# Designing a minibinder against the ATP synthase epsilon chain

The target is the ATP synthase epsilon chain from a Rhodobiaceae bacterium.

Target sequence: MTSKLNFEFVSPMSSVFSGEVDSILLPAKEGDAEILPEHAPFMTALRVGIVEIKIDNSENMSFLIDGGFADVAFNQVTLLAERSFNLKDSSKEEFEEAINDVNKQLEDTENNSEKESLLLKKQILESNS

Starting binder sequence: MEEEIREIQETGFKMMYIVDELIDDDEVDEEEKEILRKLKKALFKFLVRFKKLAEVYFKLEKLKEENN

In silico complex, binder last:
């Protein structure tokens, strides 16, 4: 019998998702981590990257995460994201706006570390638009 | 109020990153790291709860605009 994860996805500016899921793939600081039911407890910082969420009927949700942490405890996973973008359920206009915003930030930023993060974010947005 | 909420959230994430970095620091002993891990978990829970409180605030502000 396949058990489920209880997943709560929290972003500062919006409620994103709350519900049962089959698995979650996290871009964890130390490497990608696939979370299945009964996974051992841990908490991790997240790299800029893609969170993949698998739900019944082989449906996947994908989010670009730019900063955040995930907490895994028993069958509960809570994702606290600083910035997120829905890669599978966003309009063409939303992708264009997100890419334009990154381009504006790239023009204004002088910090090399921030530039690297912005370039990765842009690459992910363009690859999935 | 929106500005205050944003600043609190930003500060909370900064604290999370500092604590996380200390946990990875070789000069911090394991007993100290255990305390830091507890702090990180407490901060995480605080930020999740704060976000939910902020959502209530913004929902009430939206209703006020709709009733204009």
């Amino acid at each position: 019998m396949t058990s489920k994860l209880n997943f709560e996805f929290v972003s500062p500016m919006s409620s994103v998702f709350s519900g049962e899921v089959d698995s979650i793939l996290l871009p964890a600081k130390e490497g990608d981590a696939e979370i299945l039911p009964e996974h051992a407890p841990f908490m991790t910082a997240l790299r800029v990257g893609i969170v993949e969420i698998k739900i019944d009927n082989s449906e996947n949700m994908s989010f670009l995460i730019d900063g955040g942490f995930a907490d895994v405890a028993f069958n509960q996973v809570t994702l606290l994201a600083e910035r997120s973008f829905n890669l599978k359920d966003s309009s063409k206009e939303e992708f264009e706006e997100a890419i334009n915003d990154v381009n504006k930030q790239l023009e204004d930023t002088e910090n090399n570390s921030e530039k690297e993060s912005l370039l990765l974010k842009k690459q992910i947005l363009e690859s999935n638009s | 109020m929106e500005e205050e909420i944003r600043e609190i959230q930003e500060t909370g994430f900064k604290m999370m990153y500092i604590v996380d970095e200390l946990i990875d620091d070789d000069e911090v002993d394991e007993e100290e790291k255990e305390i830091l891990r507890k702090l990180k978990k407490a901060l995480f829970k605080f930020l999740v709860r704060f976000k939910k409180l902020a959502e209530v605030y913004f929902k009430l502000e939206k209703l006020k605009e709709e009733n204009n």

Every structure and binding outcome described here is a computational prediction, and none comes from a laboratory measurement.

## F13A

What happens when the binder's F13, in helix 1, is cut back to alanine?

F13A is expected to reduce affinity. The phenylalanine ring rests against target L80, A81 and E82, whereas alanine reaches only E82. Binder K51 also loses its hydrogen bond to the backbone of target S11. The ring probably supplies nonpolar coverage that a methyl group cannot, and the starting design remains the running best.

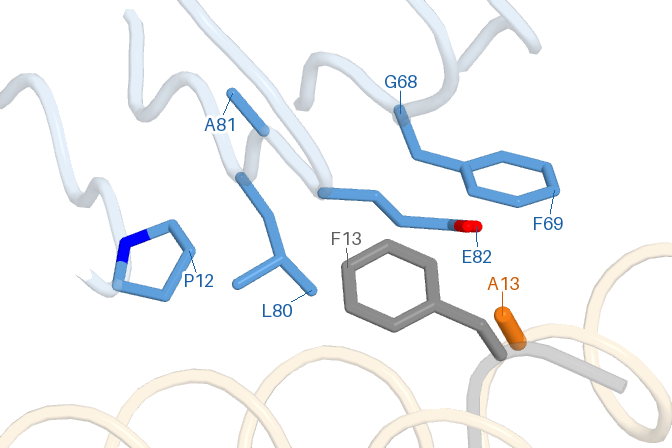
F13A is shown near target L80, A81 and E82, with the old side chain gray, the new one orange and the target's residues blue. Each close-up shows one of several predicted models, with close polar atoms joined by dashes; the discussion ignores those that don't recur across predictions.

## M16Y

How does tyrosine fare in place of M16, a turn further along the binder's first helix?

M16Y is predicted to be deleterious and is not kept. Methionine lies against target F69, but the tyrosine variant cannot be placed reliably, so there are no new contacts to compare. A rigid ring with a polar tip may fit this spot less well than a flexible, nonpolar chain.

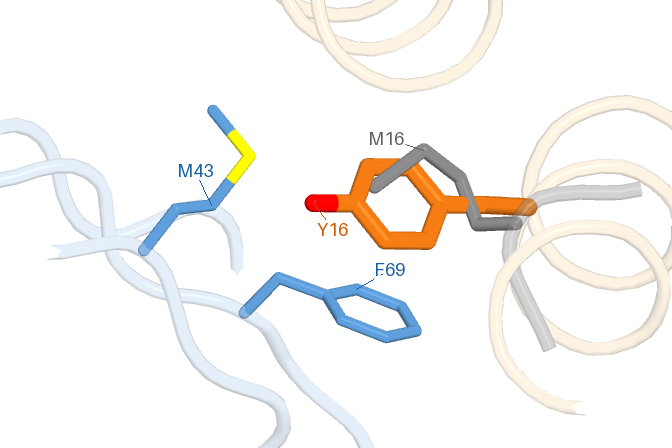
M16Y is shown with target M43 and F69.

## K41R

Does it matter whether binder position 41, in helix 2, holds lysine or arginine?

K41R is predicted to be neutral. Both side chains touch target M43 and form a salt bridge with target D71, suggesting that either positive group serves. Binder F58 picks up a contact with target M13 without evident benefit, and the running best keeps its lysine.

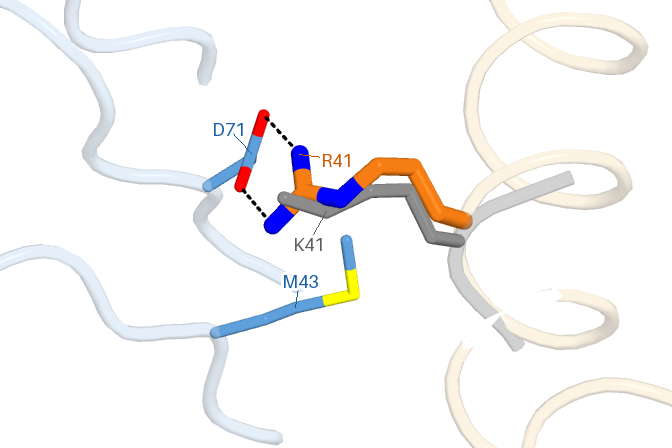
K41R appears alongside target M43 and D71.

## D24R

What follows from reversing the charge of binder D24 in helix 1?

D24R is predicted to be harmless, though it offers no gain and is not carried forward. Aspartate forms a salt bridge with target K29. Arginine instead puts a positive charge near that lysine, and binder D20 loses its own bridge to it. These contacts do not explain the unchanged result, although surface ion pairs often contribute little because water competes for them.

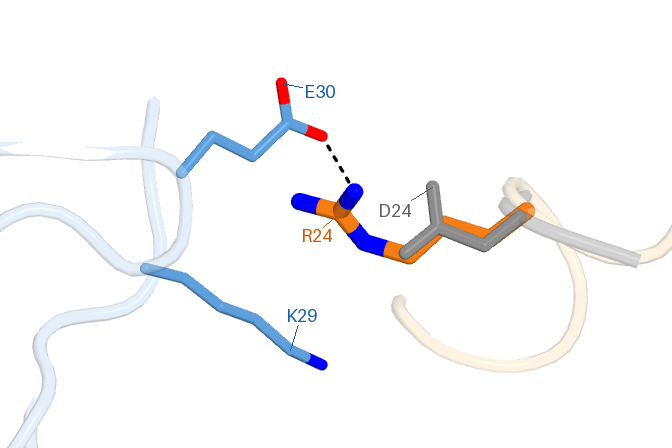
D24R is drawn with target K29 and E30.

## K51I

How does the design respond when binder K51, in helix 2, becomes isoleucine?

K51I is expected to enhance affinity greatly, and this variant becomes the running best. Lysine lies across target V10, S11 and P12 and hydrogen-bonds to the S11 backbone. Isoleucine keeps the contacts with V10 and P12 but gives up that bond, while binder Y17 loses its hydrogen bond to target E82.

Valine and proline present a nonpolar surface. Isoleucine can cover it without the cost of pulling a charged group partly out of water, which plausibly outweighs the lost bonds.

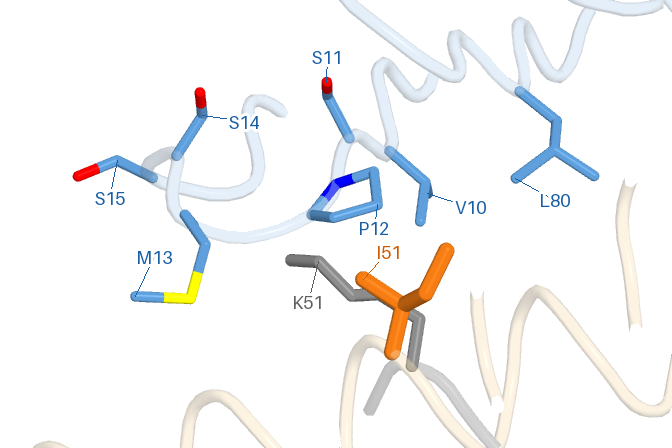
K51I is shown against the target stretch from V10 to S15, together with L80.

## V48L/I51A

What if the binder's second helix takes a larger side chain at 48 and a smaller one at 51?

With V48L/I51A the modelled interface deteriorates, so neither change is kept. Position 48 trades its contact with target L80 for V10 and T78, and alanine at 51 retains target P12 but loses V10. Elsewhere, binder Q9 gains a hydrogen bond to the target's P12 backbone, and binder E55 settles against target M13 and S14. Thinner nonpolar coverage at 51 is a plausible cause, but the leucine could also be responsible.

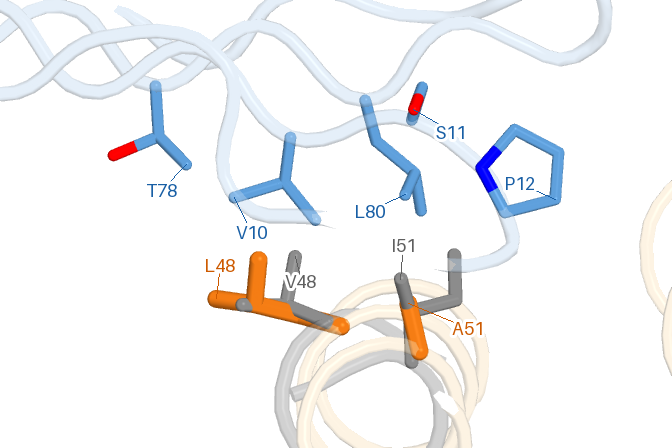
V48L and I51A are shown among target V10, P12, T78 and L80.

## M16F/V48L

And if the binder's V48L is paired with phenylalanine at position 16?

The predicted effect of M16F/V48L is negative, and the running best stands. Phenylalanine touches target F69, as methionine does, and leucine extends the reach of position 48 from target L80 to V10 and T78 as well. The contacts alone do not account for the decline. Extra bulk may fit awkwardly at either site, but this trial cannot tell which.

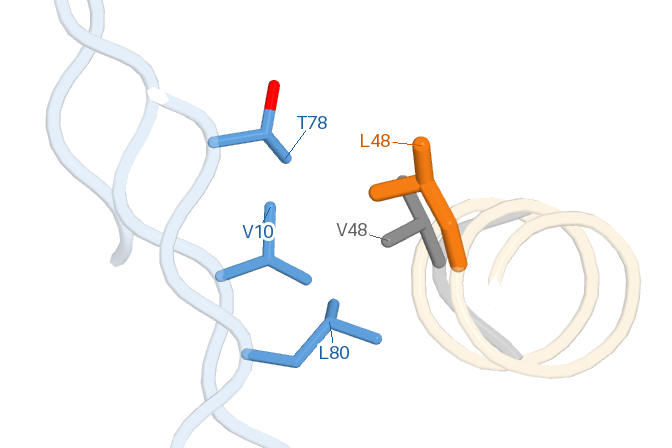
The V48L change is drawn with target V10, T78 and L80.

## E55R

What does arginine do in place of binder E55 in helix 2?

E55R is expected to leave affinity about the same and is not adopted. In the running best, glutamate only grazes target S14, S15 and V16. Arginine makes hydrogen bonds to the backbone of target S11, P12 and S14. Their value may be offset by the cost of ordering a long side chain and displacing water from the loop.

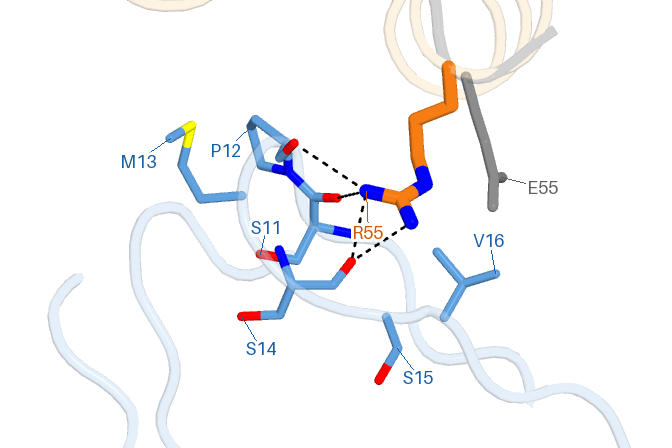
E55R appears beside the target loop from S11 to V16.

## I51E/K52A

How do glutamate at binder position 51 and alanine at its neighbour 52 fare together?

I51E/K52A is predicted to be harmful, and both changes are dropped. Glutamate still meets target V10 and P12, but it brings a charge to the nonpolar patch that isoleucine covers. Alanine loses the salt bridge from binder K52 to target E8 and finds no lasting contact of its own. Either change could explain the result.

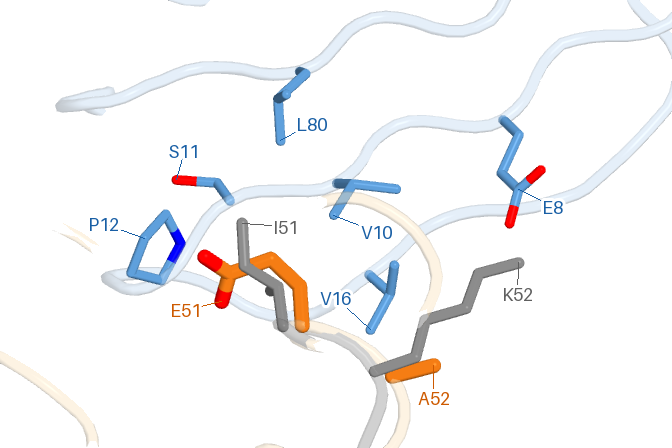
I51E and K52A are shown with target E8, V10 and P12.

## K40R/E55L

What comes of placing arginine at 40 and leucine at 55 in the binder's second helix?

K40R/E55L is predicted to be beneficial, and both changes join K51I in the running best. Arginine rests on target M43, just as lysine does. Leucine sits against target M13 and S14, on a loop that glutamate hardly reaches. Nonpolar contact with that methionine is a reasonable explanation, but neither change is tried alone, so the credit belongs to the pair.

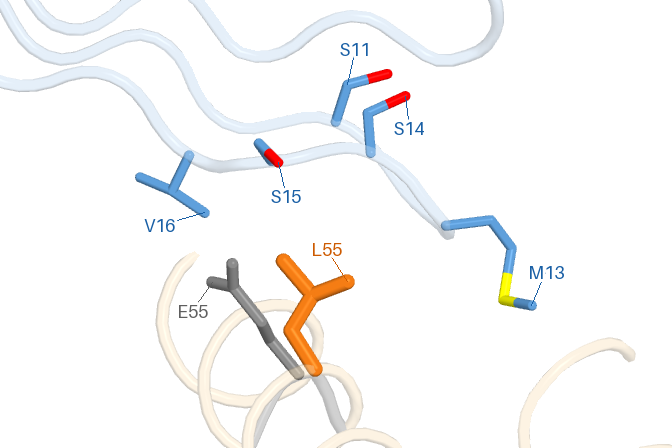
The E55L change is drawn near target M13, S14, S15 and V16.

## L55I

Does it make a difference if binder L55 becomes its isomer, isoleucine?

The modelled interface neither improves nor deteriorates appreciably with L55I, and leucine stays. Isoleucine only brushes target S11, S14 and V16, giving up leucine's closer fit against M13 and S14. That fit therefore seems dispensable, which cautions against using it to explain the previous trial.

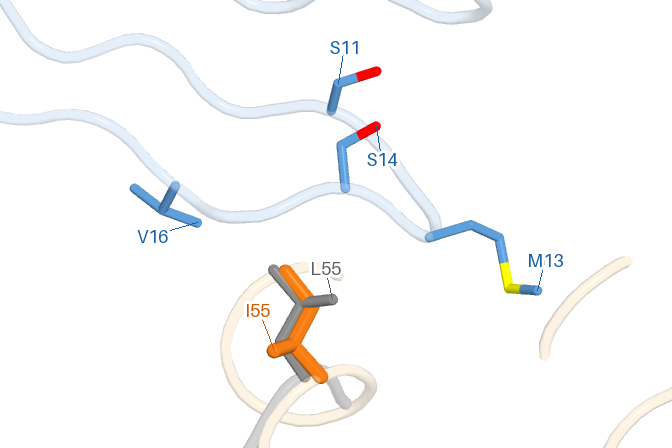
L55I is shown with target S11, M13, S14 and V16.

## F13D/Y17S

What happens when the aromatic F13 and Y17 of the binder's first helix become small and polar?

F13D/Y17S is predicted to be strongly deleterious and is discarded. In the running best, F13 spans target P12, L80, A81 and E82, while Y17 leans on target F69 and hydrogen-bonds to the backbone of target G68. The variant has no trustworthy bound arrangement. Removing both rings and adding a charge near a largely nonpolar surface probably undermines the interface, though the share of each change is unknown.

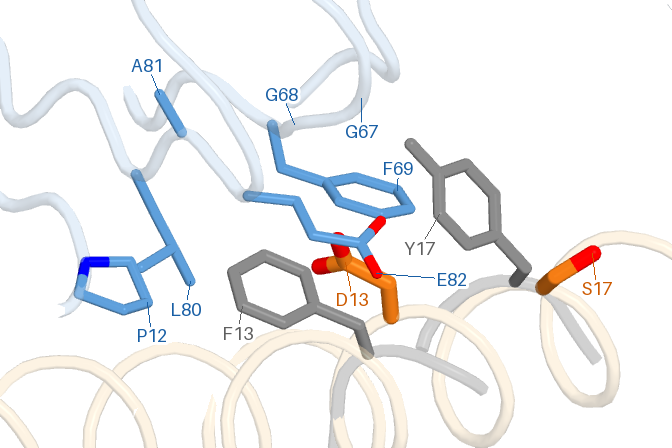
F13D/Y17S is laid onto the earlier design's pose, near target P12, G68, F69, L80 and E82.

## E2F

What is the effect of phenylalanine in place of E2, near the binder's N terminus?

E2F is predicted to be neutral, so the running best is unchanged. Glutamate makes only glancing contact with target M13, and phenylalanine has no consistent partner. Binder K52 gains a contact with target V16, to no clear advantage. Position 2 appears too peripheral for a hydrophobic ring to help.

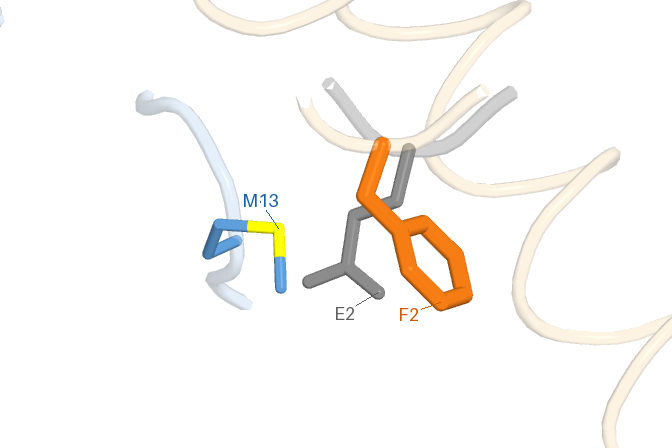
E2F is drawn with target M13.

## V48F/K52H

How does the binder take to rings at positions 48 and 52 of helix 2?

The modelled interface deteriorates sharply with V48F/K52H, and the pair is not kept. In the running best, valine sits on target V10 and L80, and lysine pairs with target E8. The variant docks differently, with phenylalanine against target G67, G68, F69 and E82, and histidine against F69. The larger side chain at 48 may not fit the original arrangement, and losing the salt bridge may also contribute.

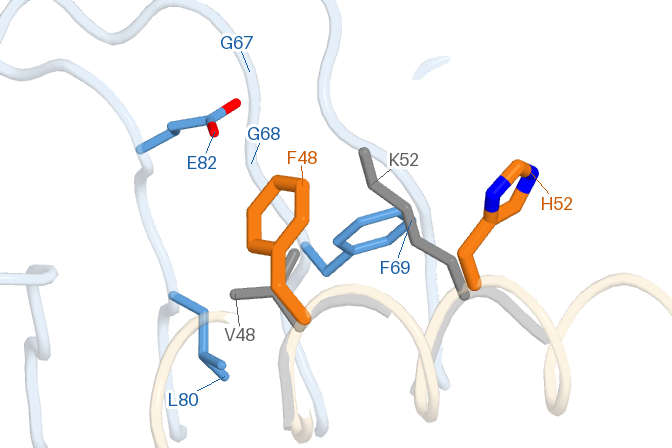
V48F/K52H is shown with the old binder laid onto the new pose, near target G67, G68, F69 and E82.

## M16K

Can lysine, another long and flexible residue, stand in for binder M16?

M16K is expected to reduce affinity greatly, so methionine stays. Lysine still touches target F69, but its neighbours rearrange. Binder Y17 leaves target F69 and the G68 backbone for G67 and E82, hydrogen-bonding to the latter, and binder D20 loses its salt bridge to target K29. A charge in this nonpolar spot probably unsettles the surrounding contacts of helix 1.

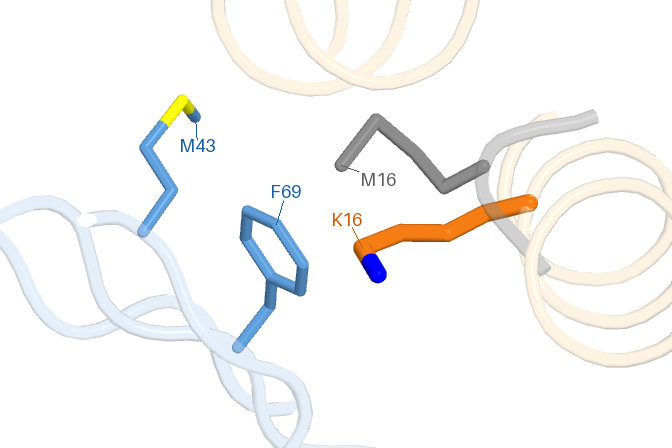
M16K appears with target M43 and F69.

## Q9I/M16V

What do beta-branched residues do at binder positions 9 and 16 in helix 1?

For Q9I/M16V the predicted effect is negative, and neither change is retained. Position 9 still meets target P12 and position 16 still meets target F69, but binder L55 and F58 both lose contact with target M13. Valine's shorter reach, or the strain of beta branching in a helix, might shift the binder. The two changes cannot be separated here.

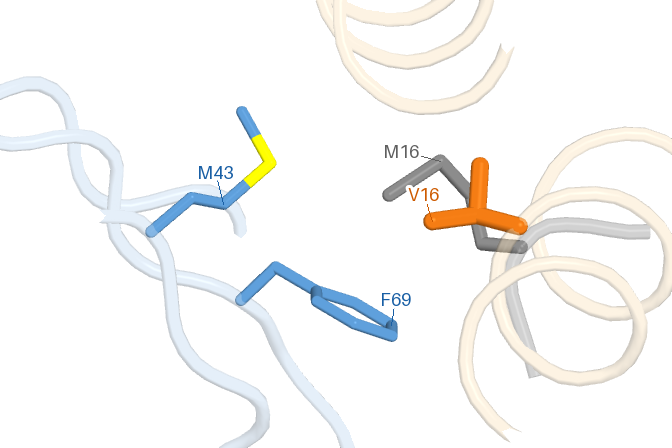
The M16V change is shown with target M43 and F69.

## K40R/K51I/E55L

The overall best design carries K40R/K51I/E55L. Its interface is modelled with confidence, and its predicted affinity is far better than that of the start.

Final binder sequence: MEEEIREIQETGFKMMYIVDELIDDDEVDEEEKEILRKLRKALFKFLVRFIKLALVYFKLEKLKEENN

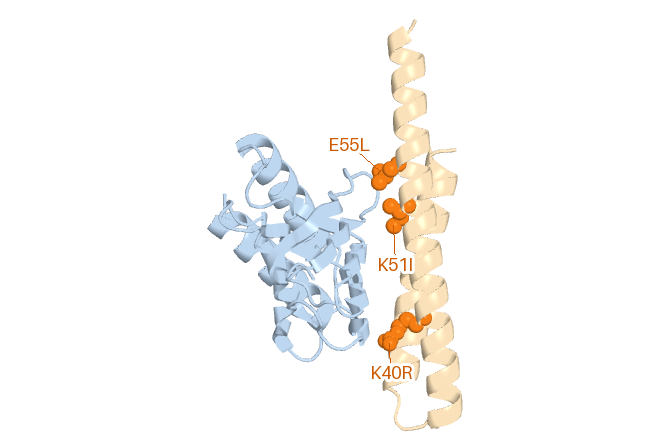
The whole final complex is shown with the target pale blue, the binder pale orange and the side chains that differ from the start as orange spheres.

What, then, does this target want from a binder?

The predictions favor a nonpolar face, built from two helices, over target V10, P12, M43, F69 and L80. The clearest preferences in the binder are for isoleucine at 51 against target V10 and P12, a large ring at 13 over target L80, and a flexible, uncharged methionine at 16 beside target F69. Binder Y17 and the compact V48 also look worth keeping, although their evidence comes from paired changes. Binder F44 and L47 cover the target's strands in the model but are never varied.

Around this core, the predictions are more permissive. Lysine or arginine at binder position 41 pairs with target D71, and binder K52 pairs with target E8, while the salt bridge from binder D24 appears expendable. Binder R40 and L55 are favored together, with isoleucine serving about as well at 55.

The predictions disfavor shrinking binder F13 and placing lysine or tyrosine at 16. Paired changes also advise against extra bulk at 48, a small or acidic residue at 51, and removing K52. Added hydrogen bonds do not by themselves bring a predicted gain, and well-fitted nonpolar side chains appear to matter more.